The starting design is an antibody Fv that sits across helices and neighbouring loops of an acyl carrier protein from Cyanophyceae.

Target sequence: MQSHESQDIERSVCELLKDIVGSQRQLCLRHRLVKDLKIDSDVLSFEFAIPLQEKLKIDVPDDEWLNVYTIEDAINLLKRYQSK

Starting design: VH: EVQLVESGPALVKPTQTLTLTCSFSGFSVSDSDVYVSWIRQPPGKALEWLALIDLDEDSNYITYSSSLKTRLTISKDTSKSQVVLTMTNMDPVDTATYYCARLTFLNPSGDTGLDLWGRGTLVTVSS VL: QPVLTQPPSASGTPGQRVTISCSGSSSKIGRVIVSWYQQVPGTAPKLLIYGNNQRPSGVPDRFSGSKSATSASLAISGLQSEDEADYYCAAKPSFGELNVVFGGGTKLTVL

Computed backbone of the complex, before any changes:
């Protein structure tokens, strides 16, 4: 059972990704951001990671993002830093 | 038993296309998160990364060196356990030892490394 | 595209500690994960350090890696004649991709 804060993270991640790849795109937690969703790594930095951290008010060290490959990886990273 | 072996011509003339084959054994293409990369090294000079391809049969993931991407094509034939690199318009400055290497995930945190290298094959570009 | 700069050479005597640096712009080195490769002359490179400071199985603990906001370092303690080799830092500079950039290499001489 997820908390309200965890549901906010997952919803925010999915909404932002739909803005990037198109609102009709089906998203799955195991989808890979570059390989499956075809998002450029620069777009991921400036249009995904930075805005997401600002919206959620979560501060994640920059190098932690380099090992994020899937949607689920991004969600789990944000959850780890959520109450820091 | 786990190995990578490069093969291809030892000599290529300027303007010709180089084709190199990496034959791999001792690990499976059905293993997730296994990749093959090409790296070159001109005699007495630094390593230069060229390209990488996902060995997963369901993946089309490929990435190239930004400076060389217009000259490079990487492909795989998983039924033959081979990866092929093609480099067009060869020039004497492309004389180098060419390596193929395996990239894998080395821990649960997602850190990667080129943990297995072939012996390399010297390609000389000369008239 | 990040440029990784290493000193072209380093030297030490047996038993000493030697440090080899790897630097770039402060924002780039602090945002990348660094690995190190050893290349004994006439042989293929060998992975020495990954994930900034992790040793693969079979690499002696006298090899260690560290990273700050402005540089990465490989340290070799208890220097041995067999450590005479070229050492390359490498980085994964792109979010979500697996491309690699190598430094220029450092030739270590054991005197």
């Amino acid at each position: 059972m997820q908390s309200h804060e965890s549901q906010d993270i997952e919803r925010s991640v999915c909404e932002l990704l739909k803005d990037i790849v198109g609102s009709q795109r089906q998203l799955c937690l195991r989808h890979r951001l570059v390989k499956d969703l075809k998002i450029d790594s620069d777009v991921l930095s400036f249009e995904f990671a930075i805005p997401l951290q600002e919206k959620l008010k979560i501060d994640v060290p920059d190098d932690e993002w380099l090992n994020v490959y899937t949607i689920e990886d991004a969600i789990n990273l944000l959850k780890r830093y959520q109450s820091k | 038993e786990v190995q990578l072996v490069e093969s291809g011509p030892a000599l290529v003339k300027p303007t010709q296309t180089l084709t190199l084959t990496c034959s791999f054994s001792g690990f499976s293409v059905s293993d997730s998160d296994v990749y093959v990369s090409w790296i070159r090294q001109p005699p007495g000079k630094a390593l230069e990364w060229l390209a990488l391809i996902d060995l997963d049969e369901d993946s089309n993931y490929i990435t190239y060196s930004s400076s060389l991407k217009t000259r490079l094509t990487i492909s795989k034939d998983t039924s033959k356990s081979q990866v092929v690199l093609t480099m067009t318009n060869m020039d004497p400055v492309d004389t180098a030892t060419y390596y193929c290497a395996r990239l894998t995930f080395l821990n649960p945190s997602g850190d990667t490394g080129l943990d297995l290298w072939g012996r390399g094959t010297l390609v000389t570009v000369s008239s | 595209q990040p440029v990784l700069t290493q000193p072209p050479s380093a030297s030490g005597t047996p038993g000493q500690r030697v440090t080899i640096s790897c630097s770039g712009s402060s924002s780039k080195i602090g945002r990348v994960i660094v690995s190190w490769y050893q290349q004994v002359p006439g042989t293929a490179p060998k992975l020495l350090i990954y994930g900034n400071n992790q040793r693969p199985s079979g690499v002696p603990d006298r090899f260690s890696g560290s990273k700050s906001a402005t540089s990465a370092s490989l340290a070799i303690s208890g220097l041995q004649s067999e450590d005479e080799a070229d050492y390359y830092c490498a980085a994964k500079p792109s979010f979500g991709e697996l491309n690699v950039v190598f430094g220029g290499g450092t030739k270590l001489t054991v005197l």

Residues are numbered sequentially along each chain, not by an antibody convention. All structures and changes in binding described here are computed, and none is measured in the laboratory.

Light-chain F95, in CDR-L3, rests against target L44, S45, A49, W65 and V68. Target L66, N67 and Y69 take hydrogen bonds from CDR-L3 and CDR-H3. Salt bridges join heavy-chain D54 to target R32 and K35, and light-chain framework residue K67 to target D63. Each mutant is made from, and compared with, the best design so far, called the working design.

The heavy-chain D54->V mutant is predicted to bind less tightly than the starting design. Valine cannot form the salt bridges that this CDR-H2 aspartate makes with target R32 and K35. The mutant has no reliable pose, so the lost charge pairing is only a plausible cause.

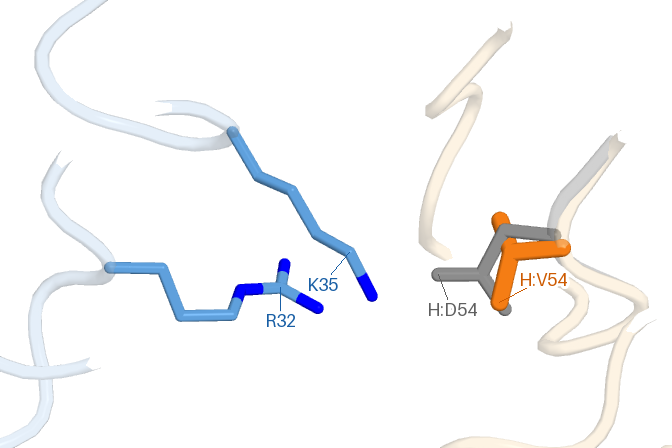
Heavy-chain D54->V is laid onto the earlier pose, with the old side chain in gray, the new one in orange and target R32 and K35 in blue. Dashes in these pictures mark polar contacts in a single prediction; some don't hold up in repeat predictions, and the text doesn't count them.

Carrying light-chain P93->V, the binder is predicted to outperform the starting design, and it becomes the working design. Both residues only graze target L66, but neighbouring light-chain K92 gains packing against L66 and a hydrogen bond to target N67, while light-chain F95 loses contact with target A49. Removing the constraint of proline may let CDR-L3 settle more favorably.

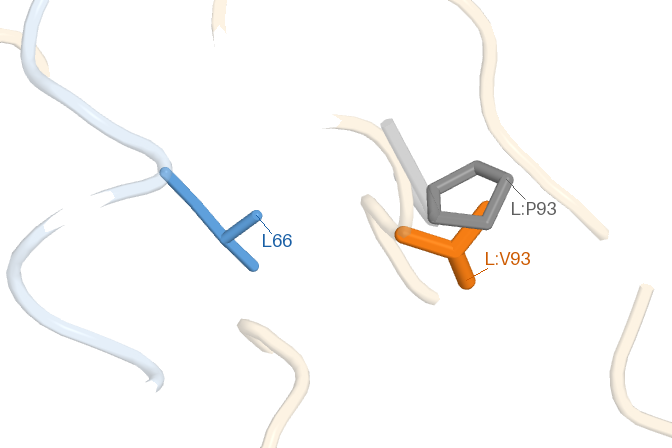
Light-chain P93->V is shown beside target L66.

Heavy-chain Y61->F/light-chain K92->R probably brings a gain in modelled affinity, and both mutations are carried forward. The CDR-H2 ring, now without its hydroxyl, packs against target V34 instead of K35. The arginine keeps the hydrogen bonds to target N67, Y69 and the L66 backbone, though not the packing against Y69. Light-chain F95 also gains contact with target L33, F48 and A49. This comparison cannot divide the credit between the two mutations.

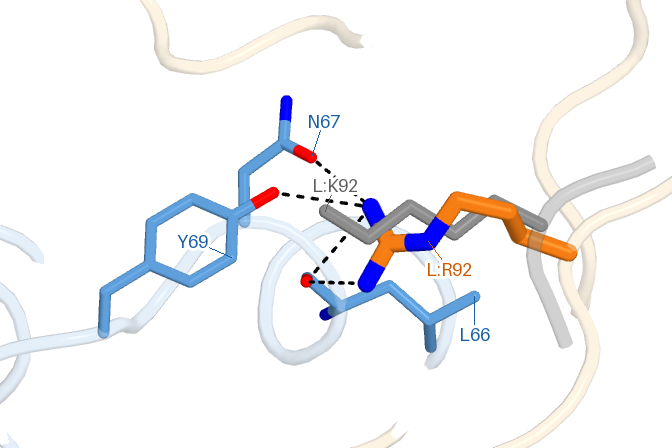
Light-chain K92->R is shown with target L66, N67 and Y69.

The heavy-chain G110->S/light-chain G96->A mutant is expected to lose a great deal of affinity. In the working design, the CDR-H3 glycine hydrogen-bonds to target Y69 through its backbone, and the CDR-L3 glycine lightly touches target V34 and L44. Either site may lack room for a side chain or need the flexibility of glycine, but the mutant gives no dependable structure to settle this.

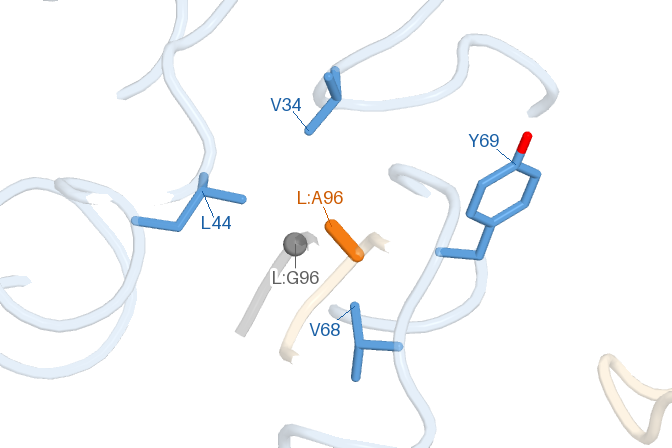
Light-chain G96->A is shown among target V34, L44, V68 and Y69.

The computed effect of light-chain G96->Q is much weaker binding. Glutamine makes more contact than glycine, packing against target V34, L44, V68 and Y69 and hydrogen-bonding to the backbones of V34, V68 and Y69. Light-chain E97 also gains a hydrogen bond to target S41. However, light-chain F95 loses its packing against target L33 and F48 and its backbone bond to S41, which suggests that fitting the glutamine in partly unseats its aromatic neighbour.

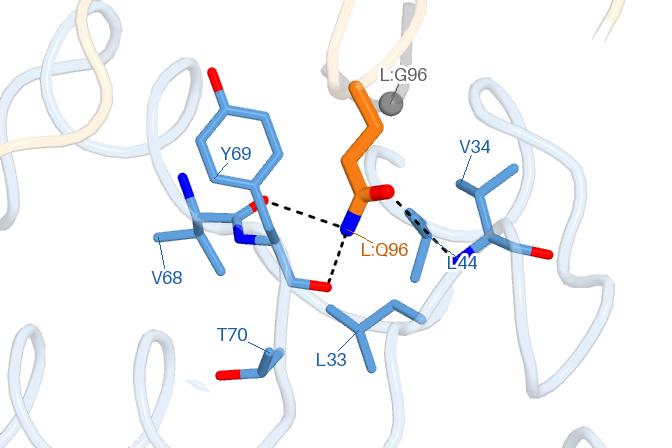
Light-chain G96->Q is shown with target L33, V34, L44, V68, Y69 and T70.

The complex with heavy-chain S109->T/light-chain E97->I is predicted to be far less tight than that of the working design. Threonine keeps the CDR-H3 backbone hydrogen bond to target N67, and isoleucine in CDR-L3 lies against target S41 as glutamate does. The contacts do not explain the loss.

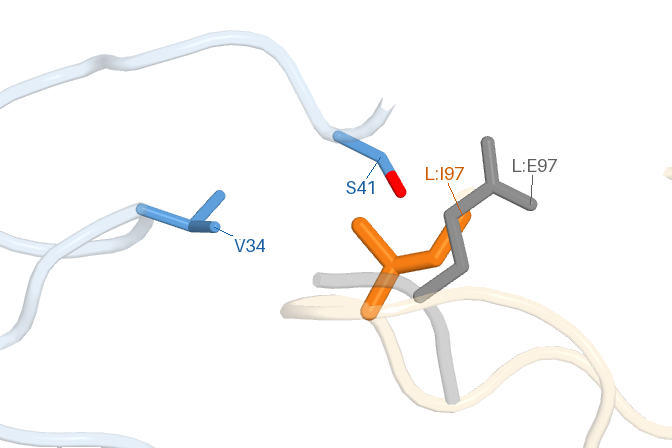
Light-chain E97->I is shown near target V34 and S41.

With light-chain G96->S, the binder falls far below the working design in predicted binding. The glycine only brushes target V34 and L44, and the serine mutant cannot be placed with confidence. Since serine and glutamine are each costly alone, and alanine is part of a costly pair, the loop probably depends on the small size or backbone freedom of glycine.

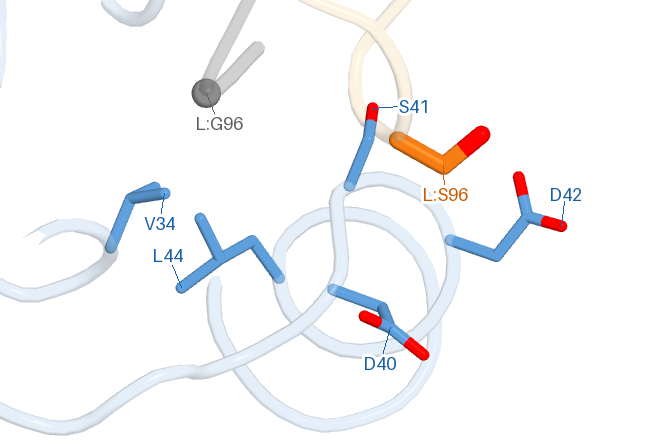
Light-chain G96->S is laid onto the earlier pose beside target V34, D40, S41, D42 and L44.

Heavy-chain F105->V/light-chain L98->V probably lowers the computed affinity. Both original side chains lie against target Y69. The light-chain valine still reaches it, whereas the CDR-H3 valine makes no consistent contact. Elsewhere, heavy-chain D56 gains a salt bridge to target R32, light-chain E97 trades packing on target S41 for a hydrogen bond, and light-chain F95 leaves target A49. Thinner packing around Y69 may be responsible, although neither mutation is tested alone.

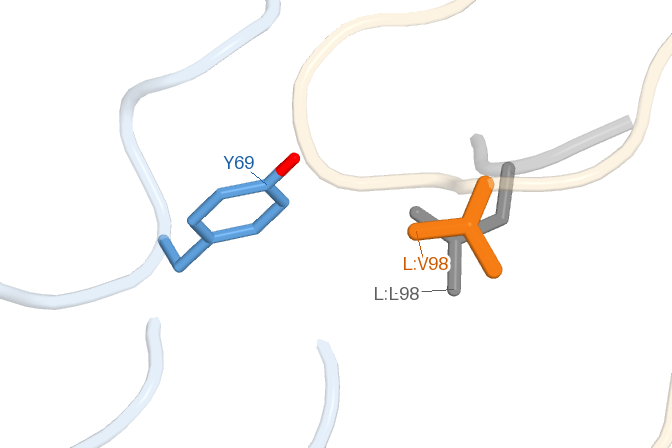
Light-chain L98->V is shown against target Y69.

The heavy-chain D111->T mutant is expected to lose much of its affinity. The CDR-H3 aspartate hydrogen-bonds to target N67, which threonine scarcely reaches, and the bonds to N67 from heavy-chain S109 and light-chain R92 disappear too. Position 111 thus appears to support a wider polar network that a short, branched side chain cannot maintain.

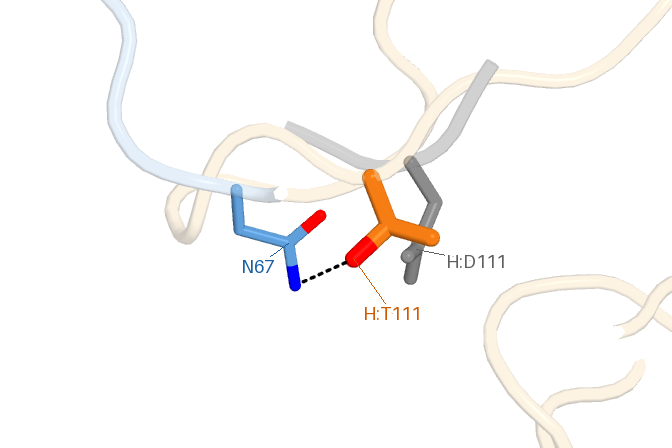
Heavy-chain D111->T is shown beside target N67.

The predicted effect of heavy-chain D111->N is much stronger binding, and the mutation joins the working design. Asparagine has nearly the shape of aspartate and keeps the hydrogen bond to target N67, so the contacts alone do not explain the gain. A neutral amide can both donate and accept hydrogen bonds, and it may be easier to bury than a carboxylate while preserving the reach that threonine lacks.

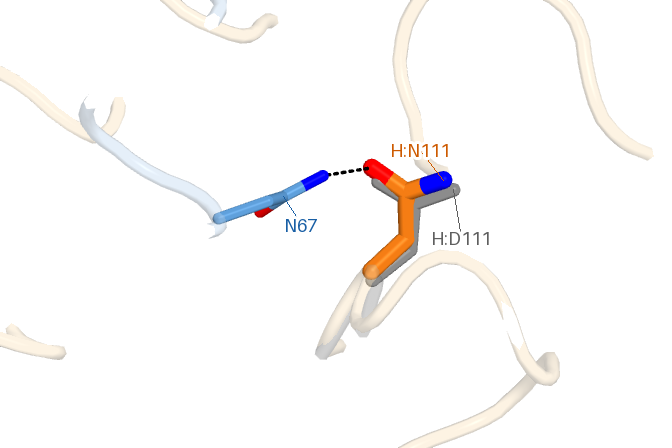
Heavy-chain D111->N is shown beside target N67.

The light-chain R92->S mutant is modelled as binding far less tightly than the working design. Arginine lies against target L66 and hydrogen-bonds to its backbone and to target N67 and Y69. Serine is presumably too short to span these partners, although its pose is uncertain.

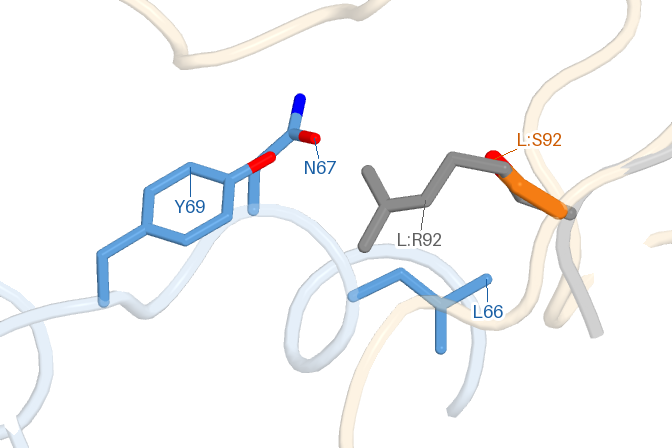
Light-chain R92->S is laid onto the earlier pose with target L66, N67 and Y69.

Carrying heavy-chain F61->Y/light-chain V93->G, the binder greatly underperforms the working design in predicted binding. The ring still meets target V34 and K35, and position 93 still grazes target L66, but the whole pose shifts. Heavy-chain Y35 exchanges packing on K35 for a hydrogen bond to target Y69, which loses its bond to heavy-chain G110. Light-chain R31 moves its packing from target D62 to E64, and light-chain P2 reaches L66. The restored hydroxyl, a looser CDR-L3 or both could cause this rearrangement.

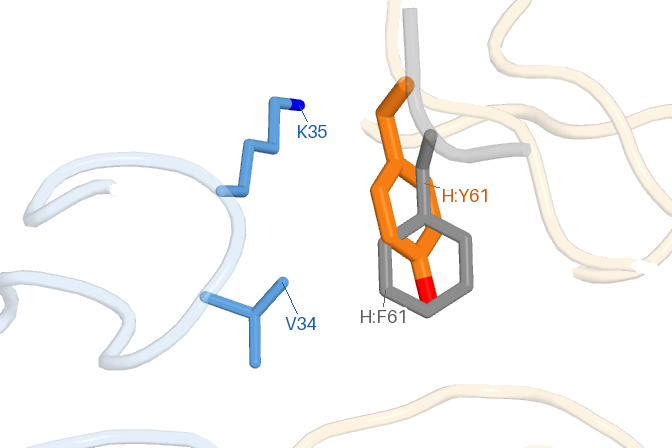
Heavy-chain F61->Y is shown with target V34 and K35.

Heavy-chain F105->L probably makes no real difference to modelled affinity, and the working design keeps phenylalanine. Both side chains pack against target Y69, suggesting that this contact needs hydrophobic reach more than an aromatic ring.

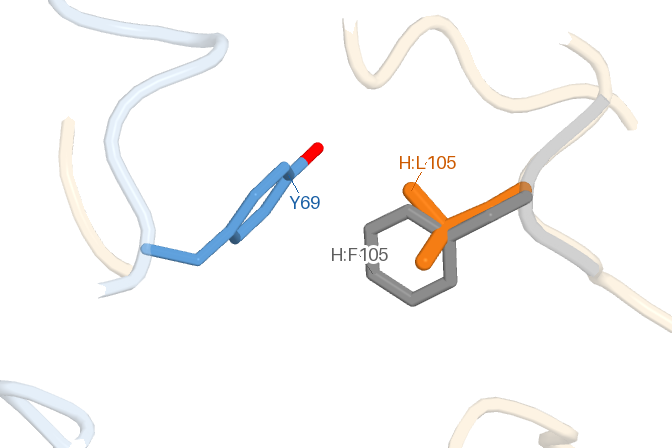
Heavy-chain F105->L is shown against target Y69.

The heavy-chain F105->W mutant is expected to suffer a large loss of affinity. No trustworthy pose shows what becomes of the contact with target Y69. Given that leucine and phenylalanine both fit, the indole may simply be too bulky.

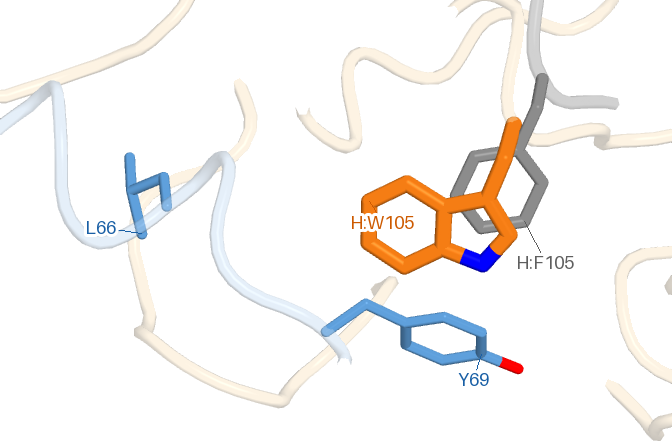
Heavy-chain F105->W is shown with target L66 and Y69.

The computed effect of light-chain R31->L is that binding weakens sharply. This CDR-L1 arginine lies against target D62 and forms a salt bridge with it. The mutant's placement is unresolved, but leucine offers no charge to this acidic stretch of helix, which may account for the loss.

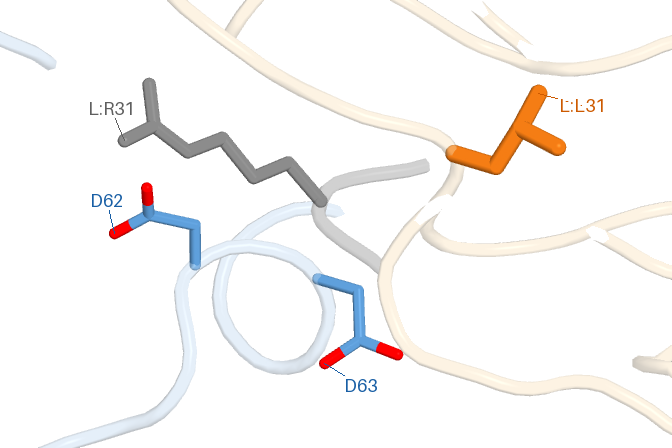
Light-chain R31->L is laid onto the earlier pose near target D62 and D63.

The light-chain R92->K mutant is predicted to bind far less tightly than the working design. Lysine retains the hydrogen bonds to target N67, Y69 and the L66 backbone, but packs against Y69 instead of L66. Heavy-chain Y35 loses its hold on target K35, and light-chain F95 loses target F48. This reversion isolates position 92 and indicates that, in this background, positive charge is not enough. The longer, flat-ended arginine may help to position the rest of the interface.

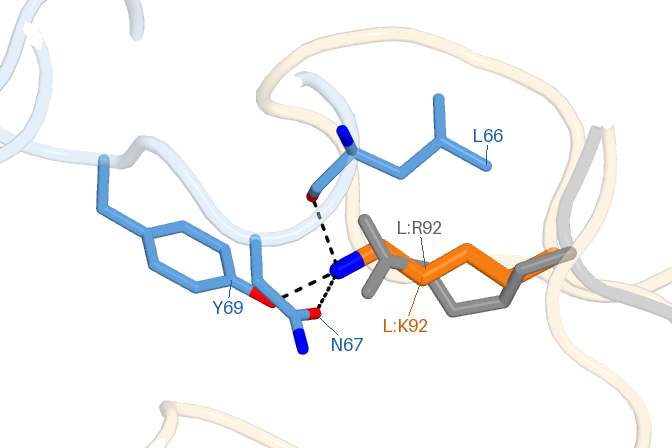
Light-chain R92->K is shown with target L66, N67 and Y69.

The best design overall combines heavy-chain Y61->F/D111->N with light-chain K92->R/P93->V. Its interface is modelled with confidence, and its predicted binding is far stronger than that of the starting design.

Final design: VH: EVQLVESGPALVKPTQTLTLTCSFSGFSVSDSDVYVSWIRQPPGKALEWLALIDLDEDSNFITYSSSLKTRLTISKDTSKSQVVLTMTNMDPVDTATYYCARLTFLNPSGNTGLDLWGRGTLVTVSS VL: QPVLTQPPSASGTPGQRVTISCSGSSSKIGRVIVSWYQQVPGTAPKLLIYGNNQRPSGVPDRFSGSKSATSASLAISGLQSEDEADYYCAARVSFGELNVVFGGGTKLTVL

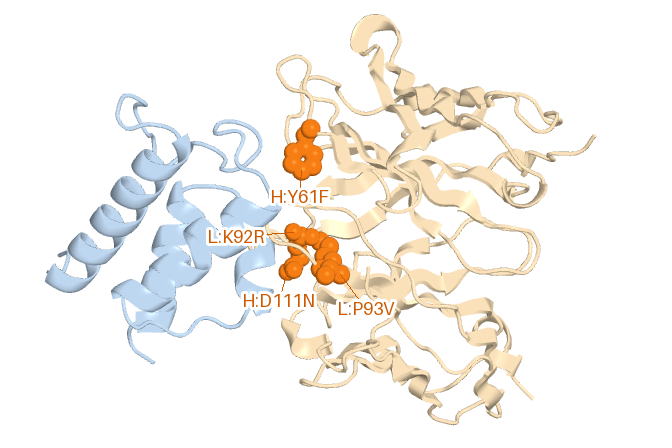
The whole final complex is shown with the target in pale blue, the binder in pale orange and the side chains that differ from the start as orange spheres.

The predictions favor a binder that surrounds target L66, N67 and Y69 with hydrogen bonds, using arginine at light-chain 92 and asparagine at heavy-chain 111, with valine preferred to proline at light-chain 93. They also favor light-chain F95 seated among target L33, L44, F48, A49, W65 and V68, with glycine beside it at light-chain 96. Target Y69 is well served by phenylalanine or leucine at heavy-chain 105, alongside light-chain L98. Heavy-chain F61 covers target V34 and K35, although its own contribution is never isolated. Around these contacts, the favored charges are complementary, with heavy-chain aspartates facing target R32 and K35 and basic light-chain residues facing target D62 and D63.

The predictions argue against replacing heavy-chain D54 or light-chain R31 with a hydrophobic residue, adding a side chain at light-chain 96, shortening light-chain 92, or placing threonine at heavy-chain 111 or tryptophan at heavy-chain 105. A mutation that keeps or adds contacts of its own can still lower predicted affinity, so its effect on the surrounding residues deserves equal attention.